Student: The target is a bacteriophage head-tail adaptor from Clostridium: MFSYFYNKEVYTITKTKVKNDLGQLVESYSKDKSFKADIQSLTEKSMTRTWGRNLEATLEMYTDIALKVDDIVLYNNETYVIEARVNWDSYSIYALKECDINVTK

The starting minibinder is: PSEKEKEEMKKILVEMLLELLEMQDEIKRLEKEDKKEAKRVEKEYIEKKREFRFLAHDYGVDLKDVYEEVDKILAQ

A model of the two together, with the target as the first chain:
Amino acid sequence: MFSYFYNKEVYTITKTKVKNDLGQLVESYSKDKSFKADIQSLTEKSMTRTWGRNLEATLEMYTDIALKVDDIVLYNNETYVIEARVNWDSYSIYALKECDINVTK
Amino acid sequence: PSEKEKEEMKKILVEMLLELLEMQDEIKRLEKEDKKEAKRVEKEYIEKKREFRFLAHDYGVDLKDVYEEVDKILAQ
């Protein structure tokens, strides 16, 4: 919910099926809900102390919002898939891996 | 950690949070005057923020308690 550090705008991404001009159902990705989070680079120290393993993720996201592995978020106009999560007493930590998905506005 | 150790760590975390908030303001000011220095201070800020979170987790200190105490201090 609230933190002195949650100052980054992040959107959840919803996958839906929409009809194209040829009448075919194709997957479409769009912004859903926005929330505030703290986001910073994932470091070797983080991989050791927080995750206990190597990850492909490049960012860590701190938030109270409940998300799942494989969920997709949009931050700073780039899409990220959640590679891993860990719940600490006061908040959740998510490892974000950049993914190549086109988001409709 | 004992209850005494948690209470002592809570006091340390309160001071650390106050320092982190001062660094936030310093970064904002430096972005206008010296972007190189702003990036250097931001790097320090991120590392100190990470230490703050690790300490709270390691000692089992609820950050909501730390935030509430800092809120009281800043409201004075």

Where do they meet?

Tutor: The binder's three helices gather around target loop residues Tyr4 and Phe5. Helix 2 also reaches the target's charged Asp38, Arg49 and Glu60 and aromatic Tyr62, Trp88 and Tyr91. All structures and binding effects here are computed, not measured.

Student: Binder Leu17 touches target Tyr4 and Phe5; binder Arg53, target Asp38, Tyr62 and Tyr91; binder Tyr67, target Ser3 and Tyr4. Does L17M/R53Y/Y67E sacrifice binding strength?

Tutor: No, predicted strength is preserved, and the start remains our template, the best design so far. Binder Tyr53 hydrogen-bonds to target Asp38, perhaps offsetting the lost salt bridge.

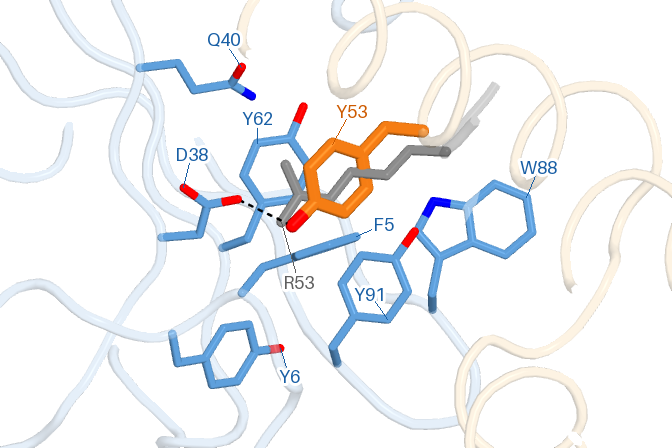
R53Y near target Asp38 and Tyr62, with the old side chain gray, the new orange and target residues blue. Throughout, dashed lines are the polar contacts of just the one model drawn; the description keeps to bonds found in a majority of the models.

Student: Binder Phe54 rests against target Arg49 and Trp88. Does F54Y/Y67D, which also replaces that helix 3 tyrosine, favour or disfavour binding?

Tutor: It favours predicted binding and becomes the template. Binder Tyr54 keeps those partners, Asp67 lies against target Phe2 and Tyr4, and binder Arg53 gains a hydrogen bond to target Gln40. Either swap could be responsible.

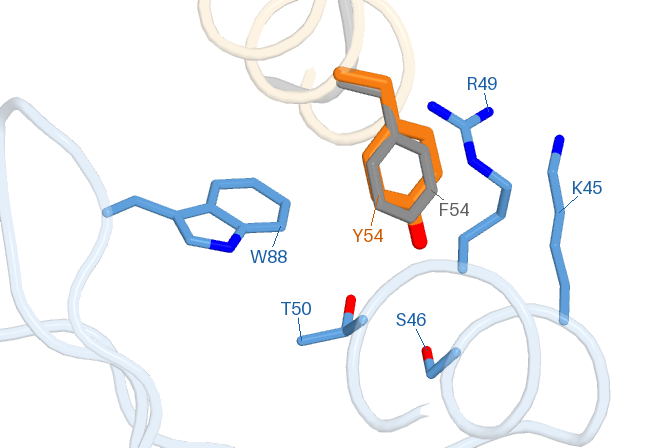
F54Y beside target Arg49 and Trp88.

Student: Binder Glu44 and Glu51, on helix 2, lack steady contacts. Could E44K/E51D weaken the interaction?

Tutor: Unlikely; it should stay similar, so the template stands. Binder Lys44 finds no partner and Asp51 only grazes target Lys45, probably too little to matter.

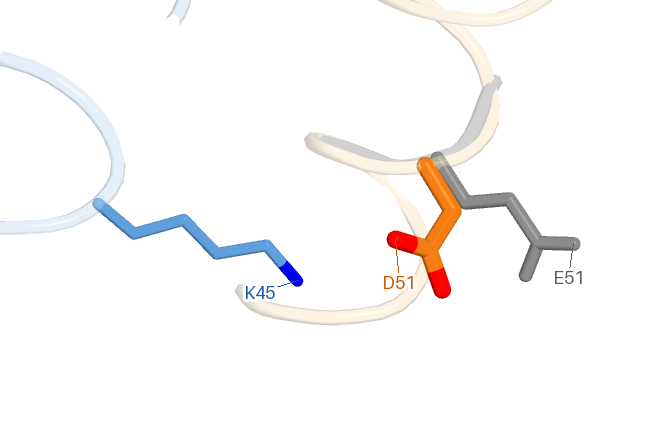
E51D near target Lys45.

Student: Binder Leu20 and Lys49 touch target Phe5, the lysine also bonding to target Asp38 and Gln40. Binder Gln24 hydrogen-bonds to target Tyr4's backbone. Describe L20N/Q24M/K49R.

Tutor: Decline, and a large one is predicted. The binder cannot be placed reliably, so there are no contacts to read. Plausibly, asparagine is too polar beside the ring, and methionine cannot replace the hydrogen bond.

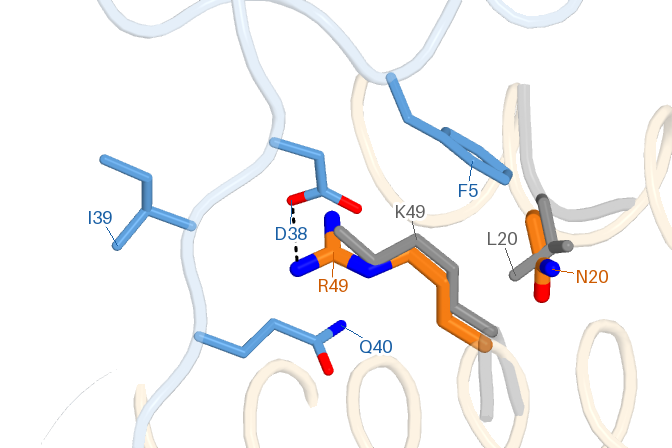
K49R and L20N near target Phe5 and Asp38.

Student: Binder Leu20 touches target Phe5, binder Tyr45 grazes it, and binder Leu74 meets target Tyr4. Does L20R/Y45F/L74E sacrifice strength?

Tutor: Yes, predicted strength drops. Binder Arg20 and Phe45 both contact target Phe5, but binder Leu21 and Gln24 lose target Tyr4, which the new glutamate hardly reaches. Added charges may unsettle this hydrophobic patch.

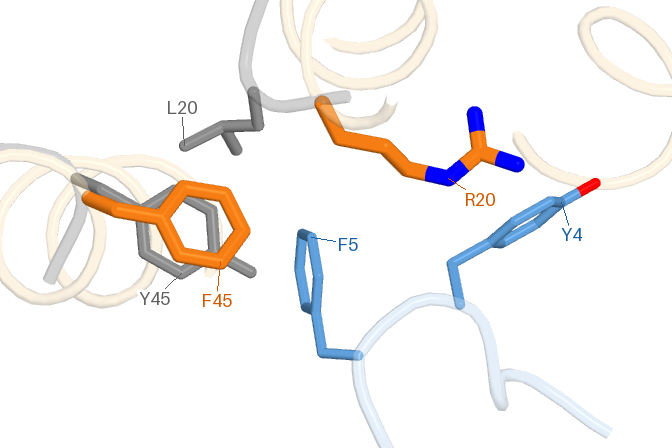
L20R and Y45F beside target Tyr4 and Phe5.

Student: K49R/R53W/L74F replaces the binder residues salt-bridged to target Asp38 and that leucine beside target Tyr4. Is binding favoured or disfavoured?

Tutor: Neither, as modelled, so the template stays. Binder Arg49 keeps its bridge, while Trp53 hydrogen-bonds to target Asp38 and spreads across neighbouring aromatics. That may balance losses elsewhere, including binder Phe74 falling out of contact.

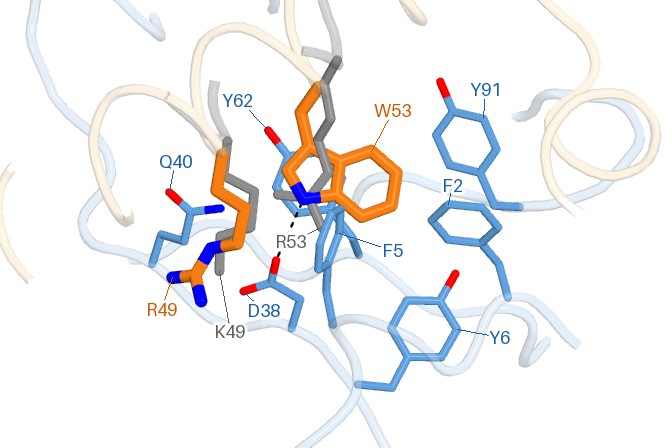
R53W and K49R among target Phe5, Asp38, Tyr62 and Tyr91.

Student: On helix 1, binder Leu21 leans on target Tyr4 and binder Gln24 holds its backbone. Could L21F/Q24N weaken the interaction?

Tutor: Yes, weakening is predicted. Binder Phe21 keeps the contact, but Asn24 and Val70 lose theirs with that tyrosine. Asparagine may be too short, though the bulkier ring could contribute.

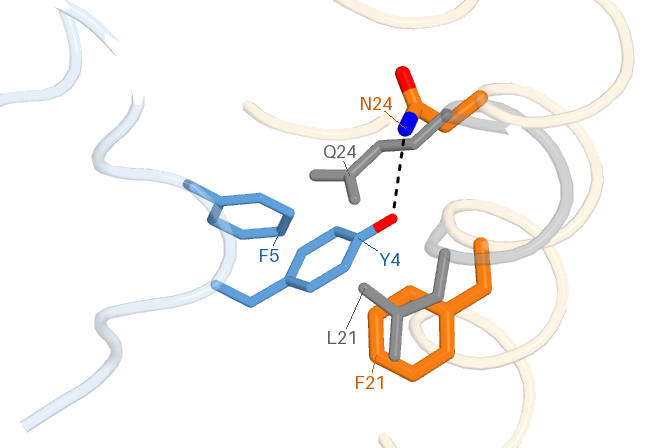
L21F and Q24N near target Tyr4 and Phe5.

Student: Binder Tyr54 lies against target Arg49 and Trp88, and binder Leu74 against target Tyr4. A verdict on Y54A/L74E?

Tutor: Decline, predicted to be steep. Binder Ala54 makes no lasting contact, Glu74 only brushes target Tyr4, and binder Leu63 leaves target Ser90. Removing the ring probably costs packing, though this variant doesn't isolate it.

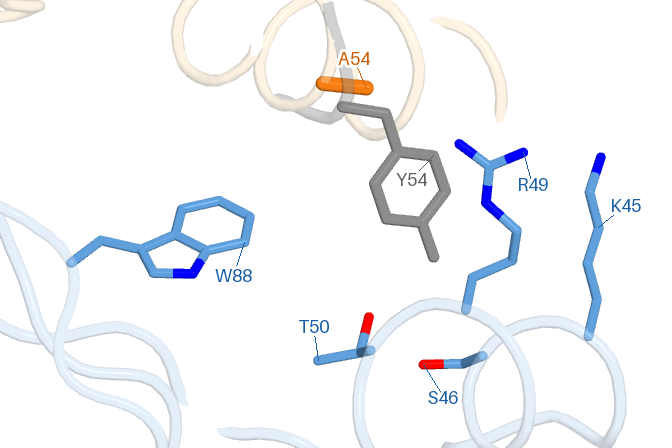
Y54A beside target Arg49 and Trp88.

Student: Binder His57 touches target Trp88; binder Asp58, target Arg49; binder Asp67, target Phe2 and Tyr4. Does H57F/D58E/D67N sacrifice strength?

Tutor: Yes, computed strength falls. The new residues keep those partners, but binder Tyr54 loses target Trp88 and binder Arg53 loses target Tyr91. Larger side chains may nudge helix 2 aside.

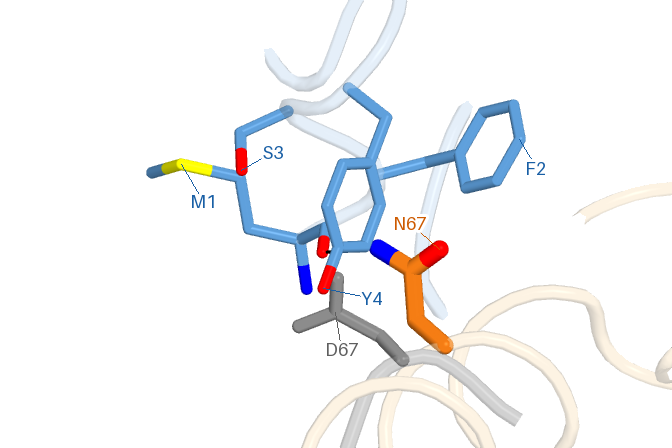
D67N near target Met1, Phe2 and Tyr4.

Student: Binder Arg50, Arg53 and Asp58 form salt bridges with target Glu60, Asp38 and Arg49, respectively. Does R50E/R53G/D58E favour or disfavour binding?

Tutor: It strongly disfavours predicted binding, and no dependable arrangement emerges. Binder Glu50 may repel target Glu60, while glycine removes a side chain and tends to loosen helices.

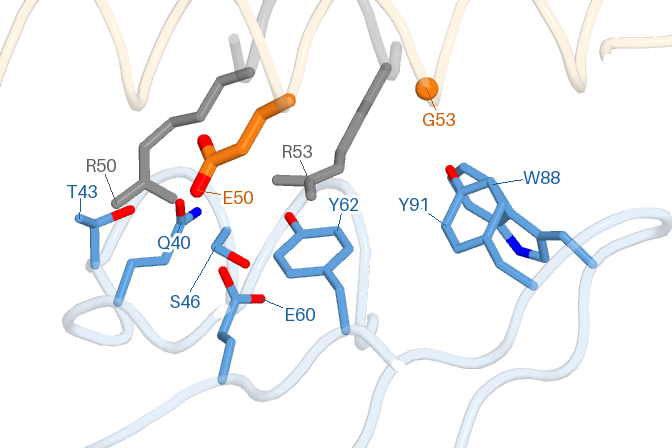
R50E and R53G near target Gln40, Glu60 and Tyr62.

Student: Binder Gln24 holds target Tyr4's backbone, and binder Phe52 touches target Phe2 and Phe5. Could Q24R/F52W weaken the interaction?

Tutor: Unlikely; it is expected to strengthen it, and becomes the template. Binder Arg24 keeps the backbone bond, while Trp52 and now Tyr45 press against target Phe5. A snugger fit around that ring may help, but neither swap is tested alone.

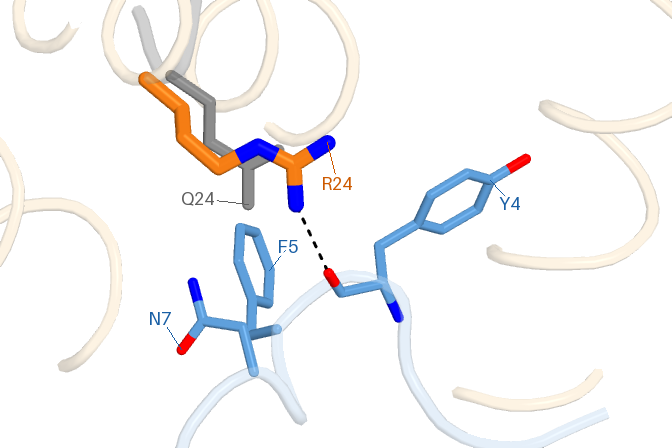
Q24R near target Tyr4, Phe5 and Asn7.

Student: Binder Lys49 contacts target Phe5 and Asp38; binder Tyr54, target Arg49 and Trp88. Sum up K49A/Y54S.

Tutor: Decline, a severe one in the prediction, with no trustworthy placement. These small side chains presumably supply neither the salt bridge nor the aromatic surface.

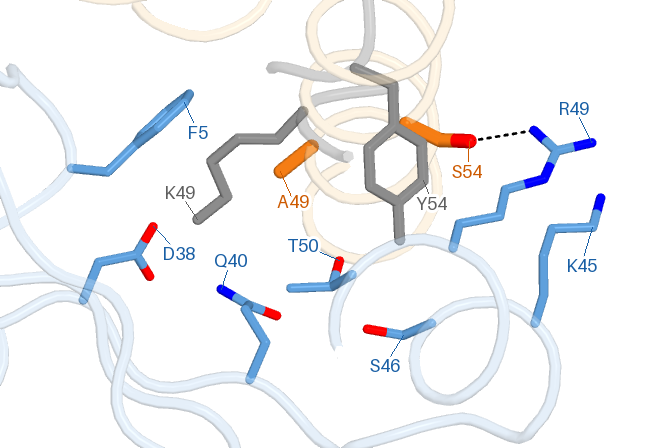
Y54S and K49A near target Phe5, Asp38 and Arg49.

Student: Binder Tyr54 and His57 both touch target Trp88. Does Y54A/H57G sacrifice strength?

Tutor: Yes, much predicted strength is lost. Both positions disengage, and binder Asp58 loses its bridge to target Arg49, suggesting the rings brace this end of helix 2.

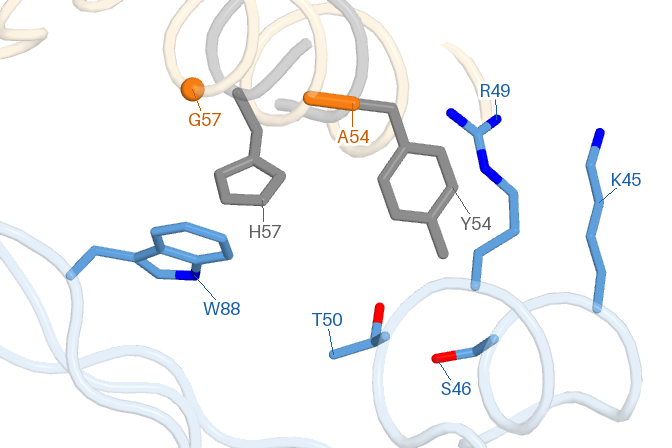
Y54A and H57G beside target Arg49 and Trp88.

Student: Binder Arg50 pairs with target Glu60, and binder Leu63 skims target Tyr91. Is R50P/L63D favourable or unfavourable?

Tutor: Very unfavourable, as computed. Binder Asp63 gains hydrogen bonds to target Met1, Phe2 and Ser90, but the salt bridge disappears and binder Trp52 and Tyr54 lose aromatic partners. Proline probably distorts helix 2.

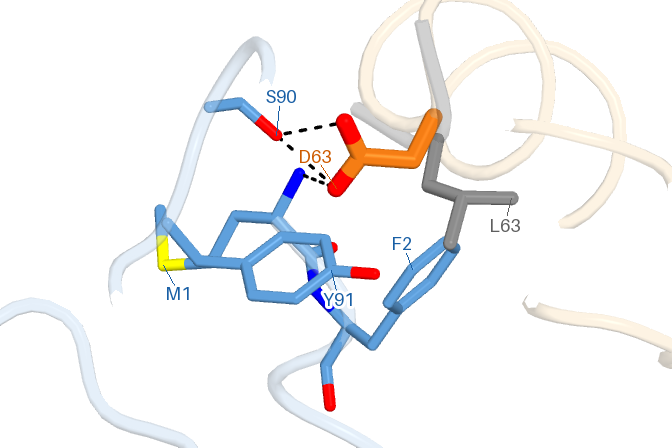
L63D among target Met1, Phe2, Ser90 and Tyr91.

Student: Binder Glu7 and Glu51 have no steady partners, while Tyr45 touches target Phe5. Could E7A/Y45F/E51D weaken the interaction?

Tutor: Unlikely; modelled binding strengthens, making this the template. Binder Ala7 makes no contact, Phe45 stays on target Phe5, and binder Asp51 forms a salt bridge with target Lys45. That bridge may help, but E51D and Y45F each appear earlier without a gain, so context seems to matter.

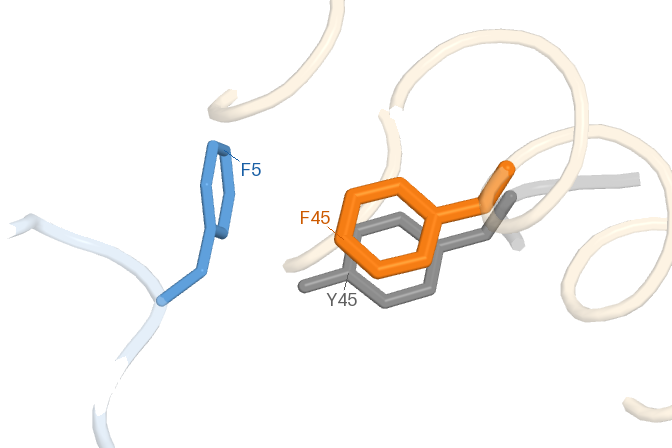
Y45F beside target Phe5.

Student: Binder Lys49 contacts target Phe5 and Asp38, and binder loop residue Gly60 grazes target Asp89. A verdict on K49H/G60K?

Tutor: Decline, predicted to be large. Binder His49 keeps the ring contact but loses the salt bridge, while Lys60 remains marginal. Shorter, mostly uncharged histidine is the likelier cause.

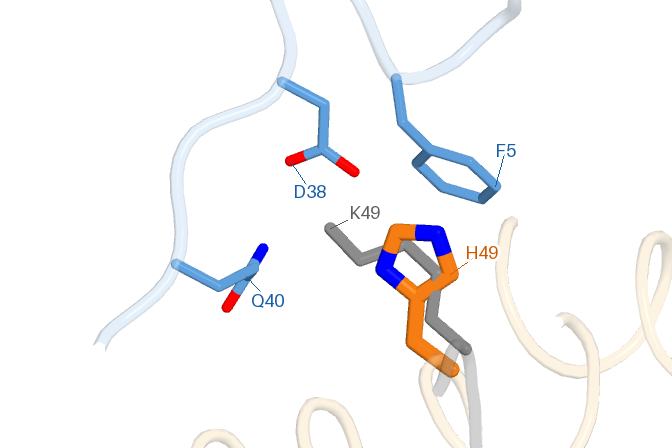
K49H near target Phe5, Asp38 and Gln40.

Student: Which design is best overall?

Tutor: The one carrying E7A/Q24R/Y45F/E51D/F52W/F54Y/Y67D, with a confidently modelled interface and far better predicted binding than the start: PSEKEKAEMKKILVEMLLELLEMRDEIKRLEKEDKKEAKRVEKEFIEKKRDWRYLAHDYGVDLKDVDEEVDKILAQ

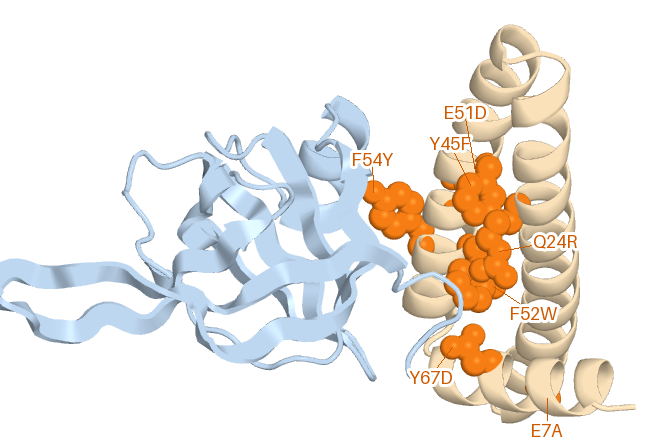
The final complex, with the target pale blue, the binder pale orange and changed side chains as orange spheres.

Student: What does this target want from a binder?

Tutor: The predictions favour hydrophobic side chains around target Tyr4 and Phe5, supplied by binder Leu17, Leu20, Leu21, Phe45, Trp52, Val70 and Leu74, with a long hydrogen-bond donor at position 24.

Along helix 2, they favour complementary charges: binder Lys49, Arg50, Asp51 and Asp58 facing target Asp38, Glu60, Lys45 and Arg49, respectively. Binder position 53 accepts arginine or a hydrogen-bonding aromatic, and binder Tyr54 and His57 cover target Trp88.

Judging from combined swaps, avoid shrinking those rings, removing the positive charge at binder position 49 or 50, making binder Leu20 or Leu74 polar, or putting glycine or proline into helix 2.